# Shaping a minibinder for chloramphenicol phosphotransferase

The target is chloramphenicol phosphotransferase from Alphaproteobacteria, possibly a single domain of it: MGLIFLNGTTSAGKTSIARALQAQLVRPYCMTGIDDAFAMLPDRLHNNSEGFFFDRDERNLVRLNFGPVGLTCLKAHHRSVAAIARCGVDLICDEVIFTEELRRDWMEVLSGIETIFVGVHCSPEELDRREITRGDRVIGQARGQIDVVHAHMRYDIEVDSTDQSPAMLAREISVRLPASFSQATG

The starting minibinder has 67 residues: MMTKKQFKKLYKAVRKEARKKGISKKDIFWLLMIISAASLGFEVNEEAVKKQLKKFGLYHLYEKFKK

Co-folded model of the target and the binder:
């Protein structure tokens, strides 16, 4: 069983890379990600102090923040990922680590699970351009994340999505995976 | 550019219509969050919001509240 953990800012291309990787690997990998956690929250907690809400950090940059219910849902997602992996399901995780508290929770929860951490980087200028195109992000959301989501991470693989297609990045990741992650079962 | 009040009306209508059409919550969550954020004064790309609404077949709601 193997877990491929993609971490990076919103708009870094992680979902497209995850789909390309899932399609390219011979071994069947299922996919989950932080959007599954967001979708669990009742609508009334959208932009609500108990749920998930936008505010501004000390630098006045846009930040997605979490109240008690929101944070509990995120940590429940972490435990769901671990539970799926412990059932013997190979996983690709499409994640954004918003805080040091959430990073520490991931490391605790994934203890004993064989994981390849992949850092997905993208230049600030390209992130700005992608946010404008996407239409489902607050302007400046990715900019506020650049210095936070990668902090204190130790990656096994790092890729840059600025000028490369998701298919090319997925190939780069797949050739760098340990054989135990990419070989067909057998 | 829609006003905050117009975005608030749009949010309610999109949420209601998405449920009636059976659009999964996972698929539309970020669009709903962004329309809600706009109703609170956060900056969004309105043209990109319109594109997302077209993707879900909900653009008529934008036209309704833009007037």
């Amino acid at each position: 069983m193997g877990l491929i953990f993609l971490n990076g800012t919103t708009s870094a291309g992680k979902t497209s890379i995850a789909r390309a990787l899932q399609a390219q690997l011979v071994r069947p990998y299922c996919m989950t990600g932080i959007d599954d956690a967001f979708a669990m929250l009742p609508d009334r907690l959208h932009n609500n102090s108990e749920g998930f809400f936008f505010d501004r950090d000390e630098r006045n940059l846009v930040r997605l923040n979490f109240g008690p219910v929101g944070l509990t849902c995120l940590k429940a997602h972490h435990r769901s990922v671990a539970a799926i992996a412990r059932c013997g399901v190979d996983l690709i995780c499409d994640e954004v680590i918003f805080t040091e508290e959430l990073r520490r929770d991931w490391m605790e929860v994934l203890s004993g699970i064989e994981t390849i951490f992949v850092g997905v980087h993208c230049s600030p200028e390209e992130l700005d351009r992608r946010e404008i195109t996407r239409g489902d992000r607050v302007i400046g959301q990715a900019r506020g994340q650049i210095d936070v989501v990668h902090a204190h991470m130790r990656y096994d693989i790092e890729v840059d999505s600025t000028d490369q297609s998701p298919a090319m990045l997925a190939r780069e990741i797949s050739v760098r995976l340990p054989a135990s992650f990419s070989q067909a079962t057998g | 550019m829609m006003t905050k009040k117009q975005f608030k009306k749009l949010y309610k209508a999109v949420r209601k219509e998405a449920r009636k059409k059976g659009i999964s919550k996972k698929d539309i969550f970020w669009l709903l969050m962004i329309i809600s954020a706009a109703s609170l004064g956060f900056e969004v790309n309105e043209e990109a919001v319109k594109k997302q609404l077209k993707k879900f077949g909900l653009y008529h709601l934008y036209e309704k509240f833009k007037k």

The target site combines acidic helix residues (Asp35, Asp36, Asp43), an aromatic patch (Phe38, Phe52, Phe54) bordered by His46 and Asn47, and a helix end and loop spanning Ile132 to Ile139. The binder meets it mainly through the second of its three helices and the following loop.

Every structure and outcome here is computed, with no binding measured. Each mutant is built on the baseline, the best design so far, and its changes carry forward only if it does better. Residues belong to the binder unless marked as the target's.

## 1. S36G and A48G

Would S36G with A48G count as affinity maturation? Yes, predicted affinity improves, and this mutant becomes the baseline. Gly36 in helix 2 gives up serine's hydrogen bond to target Asn47, while Gly48 in helix 3 still grazes target Arg134 and Gly135. Smaller residues may let the helices settle, though the contacts offer no clear explanation.

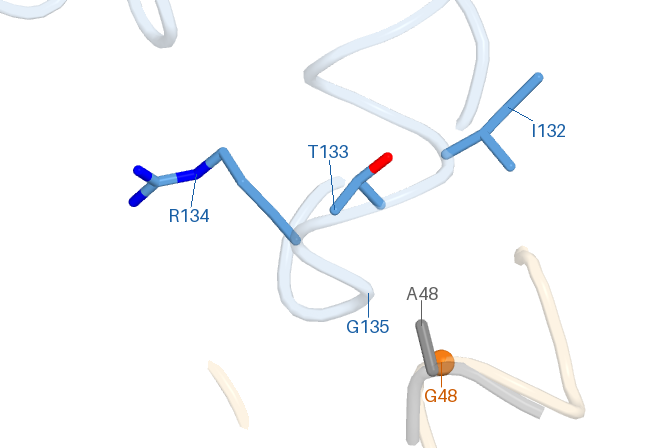
A48G beside target Arg134 and Gly135, with the old side chain gray, the new one orange and target residues blue. These views use one predicted model apiece and draw its polar contacts as dashes; the text follows the consensus of the predictions, so the two can differ.

## 2. A37Y and E43V

Given A37Y and E43V, would the binder hold on more firmly? No, less firmly, the model predicts. Tyr37 in helix 2 reaches beyond target Phe54 to hydrogen-bond with target Arg56. However, loop residue 43 loses its backbone bond to target Ile139, and Phe42 leaves target Phe54, perhaps crowded out.

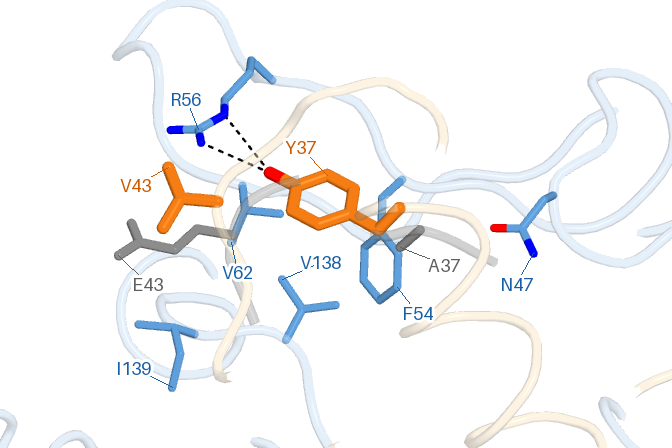
A37Y and E43V among target Phe54, Arg56 and Ile139.

## 3. K25M and M33S

Do K25M and M33S bring a gain in affinity? No, they reduce predicted affinity. In helix 2, Met25 cannot keep lysine's salt bridge to target Asp43, and Ser33 scarcely reaches the patch that methionine covers, including target Phe52 and Phe54. Either loss could be responsible.

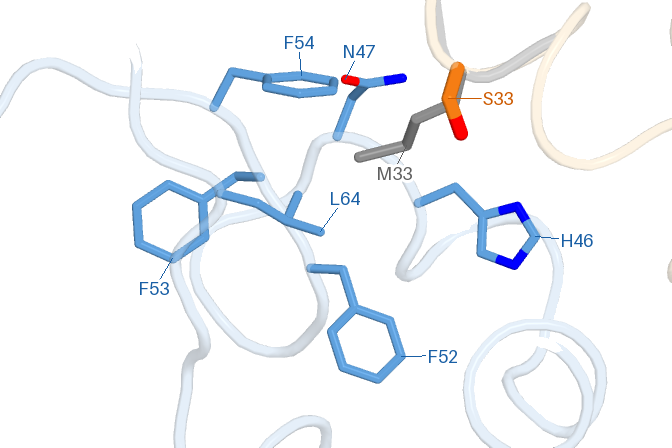
M33S facing target His46, Asn47, Phe52 and Phe54.

## 4. V44I and Q52N

Can you tell whether V44I and Q52N damage the interface? No damage is predicted: binding likely benefits, and both join the baseline. The longer Ile44 in the loop rests against target Val138, while Asn52 in helix 3 loses glutamine's hydrogen bond to the backbone of target Arg134. The added nonpolar contact may outweigh that loss.

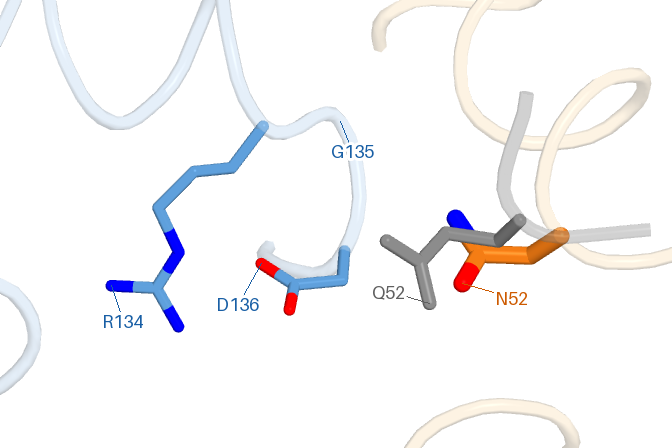
Q52N near target Arg134, Gly135 and Asp136.

## 5. I28L and F29R

What happens to affinity when I28L and F29R enter helix 2? Predicted affinity falls sharply. Position 28 has no lasting target contact either way. Arg29 keeps phenylalanine's contacts with target Phe38 and His46 but loses target Phe52, and its charge probably suits these aromatic surroundings poorly.

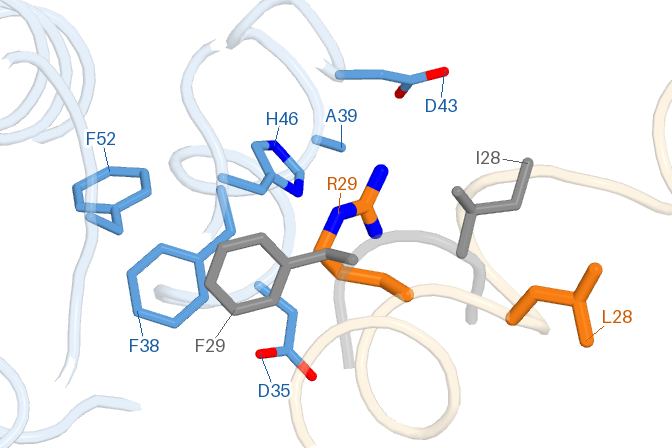
F29R and I28L with target Phe38, His46 and Phe52.

## 6. I34Q and G48K

Would I34Q and G48K mature affinity? No, they badly erode it in the prediction. Gln34 in helix 2 keeps isoleucine's contacts and adds hydrogen bonds to the target backbone at Gly135 and Arg137. Lys48 bonds to target Thr133, but Met33 loses target Phe52. The longer side chains may wedge the surfaces apart despite the extra bonds.

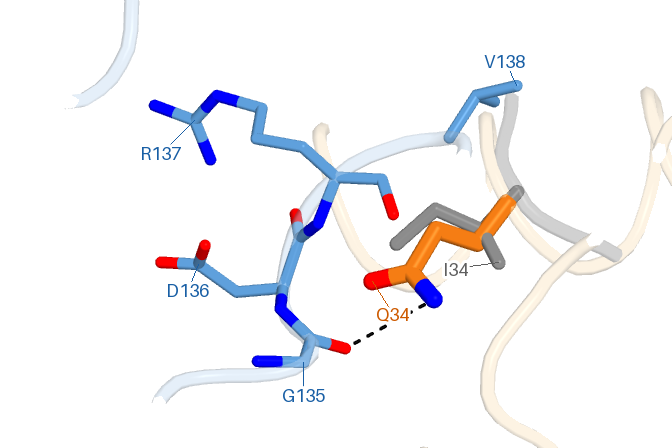
I34Q beside target Gly135, Asp136 and Arg137.

## 7. R19F and M33H

Would R19F and M33H tighten the binder's hold? No, the modelled hold is far weaker. Phe19 in helix 1 loses arginine's faint contact with target Asp43. His33 gains hydrogen bonds to target Asn47 but loses target His46 and Phe53, suggesting that a rigid polar ring fits less well than flexible methionine.

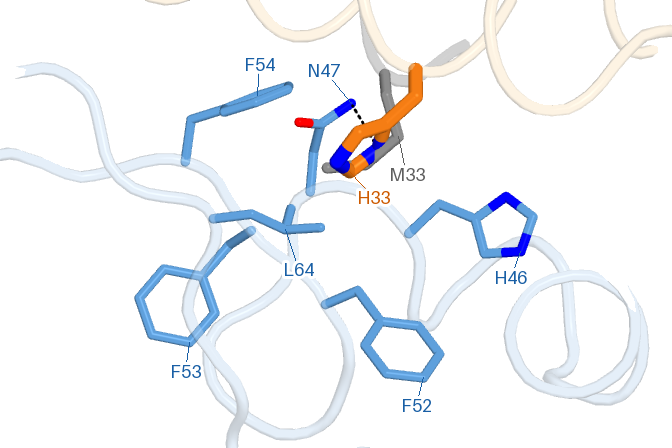
M33H among target His46, Asn47, Phe52 and Phe54.

## 8. R15I and A37F

Are R15I and A37F a gain-of-affinity pair? No, computed affinity drops steeply. In the baseline, Arg15 in helix 1 lies against target Asp43, and Ala37 against target Phe54. The mutant cannot be placed reliably, so crowding at position 37 is only a guess.

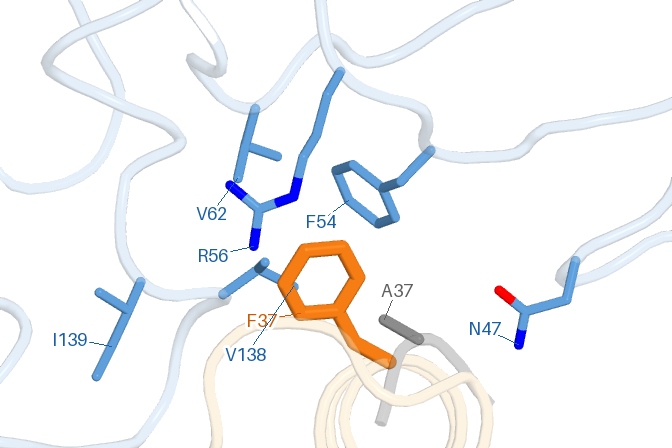
A37F with target Phe54, Arg56 and Val138.

## 9. R19P and K26A

Do R19P and K26A harm the interface? No, binding is expected to hold, and the baseline stays. Pro19 skims target Asp43 as arginine does. Ala26 in helix 2 gives up the salt bridge to target Asp36, suggesting that this charge pair is dispensable.

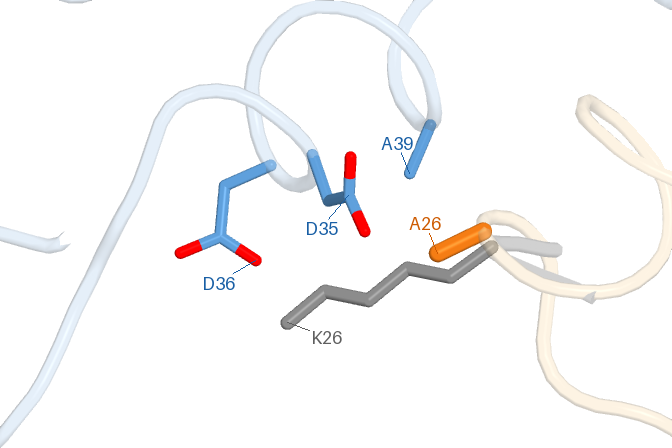
K26A near target Asp35, Asp36 and Ala39.

## 10. I34F and I44L

How does affinity respond to I34F and I44L? It is predicted to plunge. The baseline sets Ile34 against target Asp136 and Arg137, and Ile44 against target Val138. No trustworthy arrangement emerges for the mutant, though a phenyl ring may be too bulky beside this target loop.

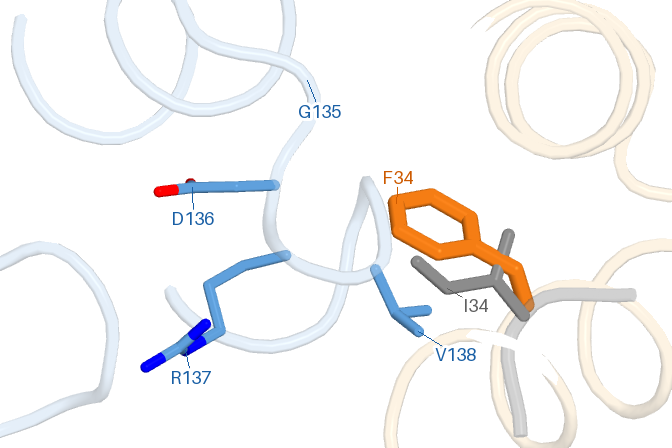
I34F with target Asp136, Arg137 and Val138.

## 11. W30Y and E43L

Would you call W30Y and E43L affinity-maturing? No, predicted affinity erodes severely. Tyr30 in helix 2 retains tryptophan's hydrogen bond to target Asp35 and contact with target Phe38, while Leu43 retains the backbone bond to target Ile139. The contacts do not explain this loss.

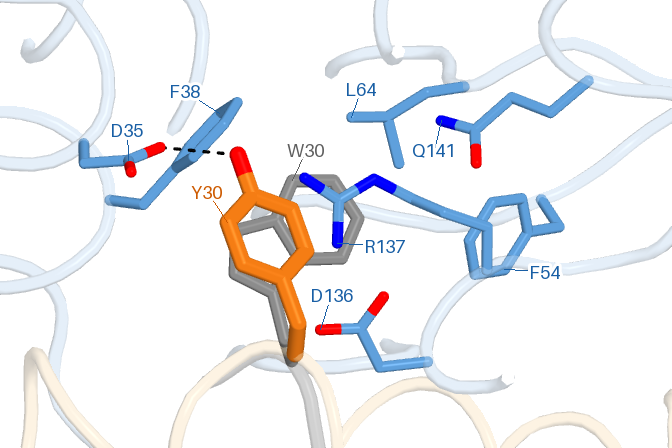
W30Y among target Asp35, Phe38 and Arg137.

## 12. R19Q and K25N

With R19Q and K25N, would the binder grip more firmly? No, its predicted grip is about as before, so neither is kept. Gln19 turns a faint contact with target Asp43 into a hydrogen bond, and Asn25 meets target Ala39 as lysine does. Neutral polar residues seem acceptable here.

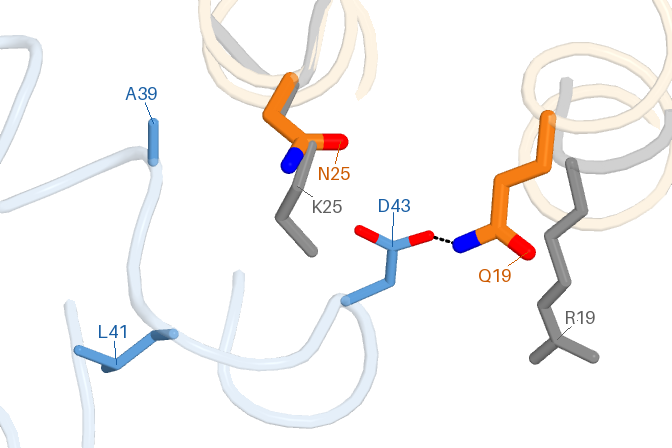
K25N and R19Q near target Ala39, Leu41 and Asp43.

## 13. M33I and F42L

Is affinity gained with M33I and F42L? No, predicted affinity is greatly reduced. In the baseline, Met33 and the loop's Phe42 both cover target Phe54. The mutant's placement is uncertain, but since both replacements are hydrophobic, shape and reach probably matter.

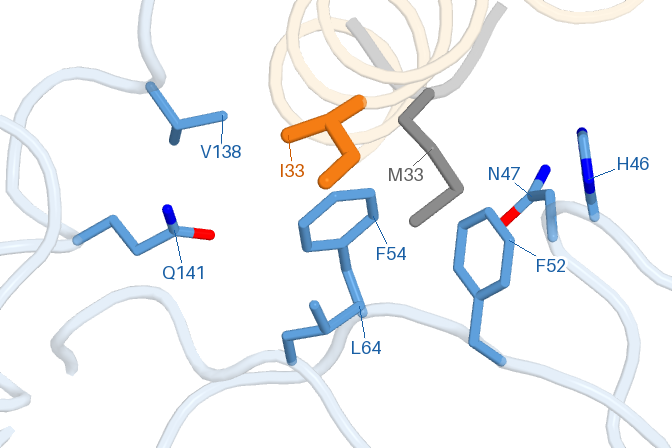
M33I with target Asn47, Phe52 and Phe54.

## 14. Y11F and F29M

Can you say whether Y11F and F29M weaken the interface? Predicted binding holds, leaving the baseline unchanged. Phe11 in helix 1 lacks the hydroxyl that bonds to the backbone of target His46. Met29 loses target Phe52 but keeps target Phe38 and His46, as arginine did, which hints that staying nonpolar is what counts.

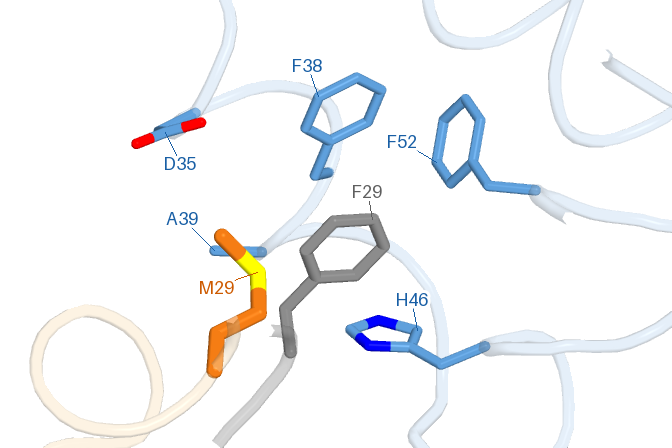
F29M beside target Phe38, Ala39 and His46.

## 15. M2L and I34T

What becomes of affinity with M2L and I34T? It rises in the prediction, and both enter the baseline. Position 2, near the chain's start, has no persistent target contact. Thr34 keeps isoleucine's contacts with target Asp136 and Arg137 and adds hydrogen bonds to their backbone. It plausibly supplies polarity without the bulk of glutamine or phenylalanine.

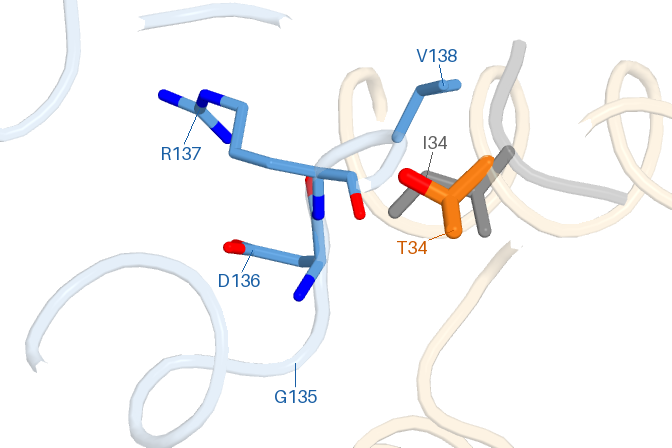
I34T beside target Asp136 and Arg137.

## 16. Y11H and M33S

Do Y11H and M33S amount to affinity maturation? No, modelled affinity deteriorates greatly. His11 trades a faint contact with target Asp43 for a hydrogen bond to target His46, which Ser33 also bonds. Yet position 33 loses target Phe52 and Asn47, and the binder shifts, consistent with methionine acting as an anchor.

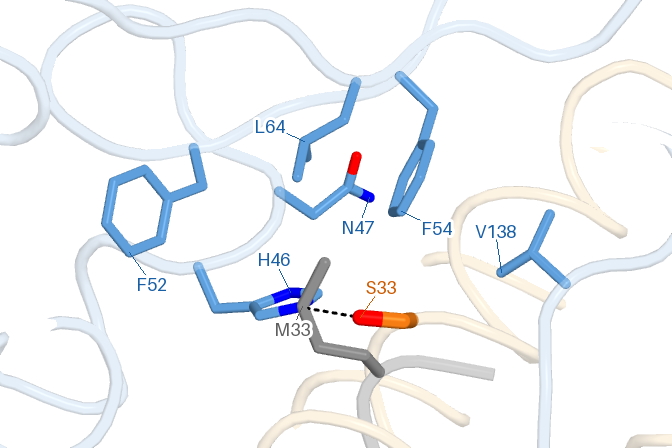
M33S near target His46, Phe52 and Phe54.

## 17. G36A and K51P

Would G36A and K51P give a firmer hold? No, a much looser one is predicted. Ala36 presses on target Asn47, which glycine only brushes. Pro51 loses lysine's hydrogen bond to the backbone of target Thr133 and, lacking an amide hydrogen, may disrupt helix 3.

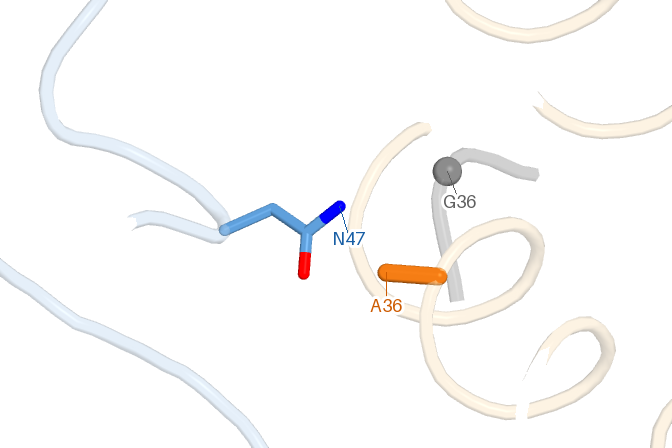
G36A next to target Asn47.

## 18. N45Y and K51A

Are N45Y and K51A gain-of-affinity changes? No, expected affinity is far lower. Tyr45 in the loop swaps a hydrogen bond to the target backbone at Ile132 for one at Ile139 and adds nonpolar contacts. Ala51 cannot bond to target Thr133. Releasing the target's helix end may cost more than the new contacts return.

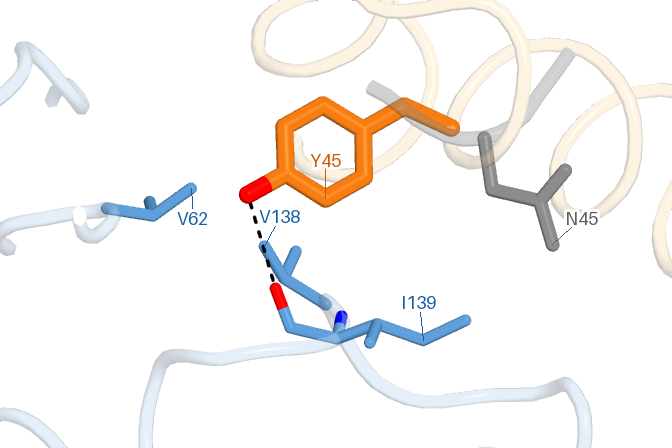
N45Y near target Val62, Val138 and Ile139, with the old binder laid onto the new pose.

## What this target wants

The best design is mutant 15, which carries M2L, I34T, S36G, V44I, A48G and Q52N and is predicted to bind far better than the start, with a confidently modelled interface: MLTKKQFKKLYKAVRKEARKKGISKKDIFWLLMTIGAASLGFEINEEGVKKNLKKFGLYHLYEKFKK

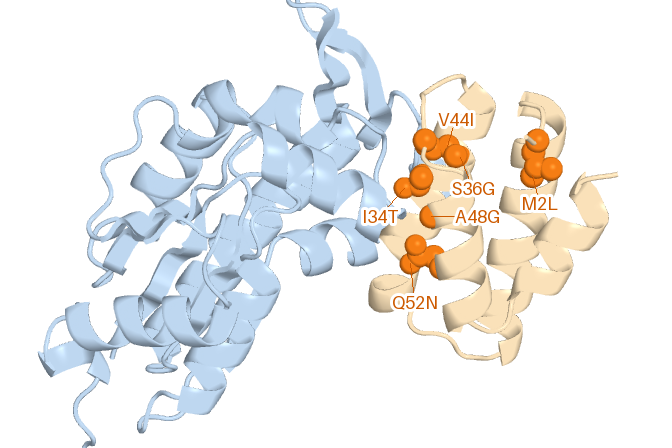
The final complex, with the target pale blue, the binder pale orange and side chains that differ from the start as orange spheres.

Because changes come in pairs, lessons about single positions are inferences. The predictions favor a hydrophobic face over the target's aromatic patch: phenylalanine or methionine at 29, Trp30, flexible Met33, small Ala37 and Phe42. Every mutant replacing Met33 fares worse.

Along the target's helix end and loop, they favor compact, polar Thr34, nonpolar Ile44, and hydrogen bonds to the target backbone from Asn45, Lys51 and the main chain of Glu43. Glycine appears to suit positions 36 and 48, while the charges at 19, 25 and 26 seem more negotiable.

The predictions argue against bulky residues at 34, 37 and 48, arginine at 29, and polar or branched replacements at 33. Extra hydrogen bonds appear useful only when the surrounding fit survives.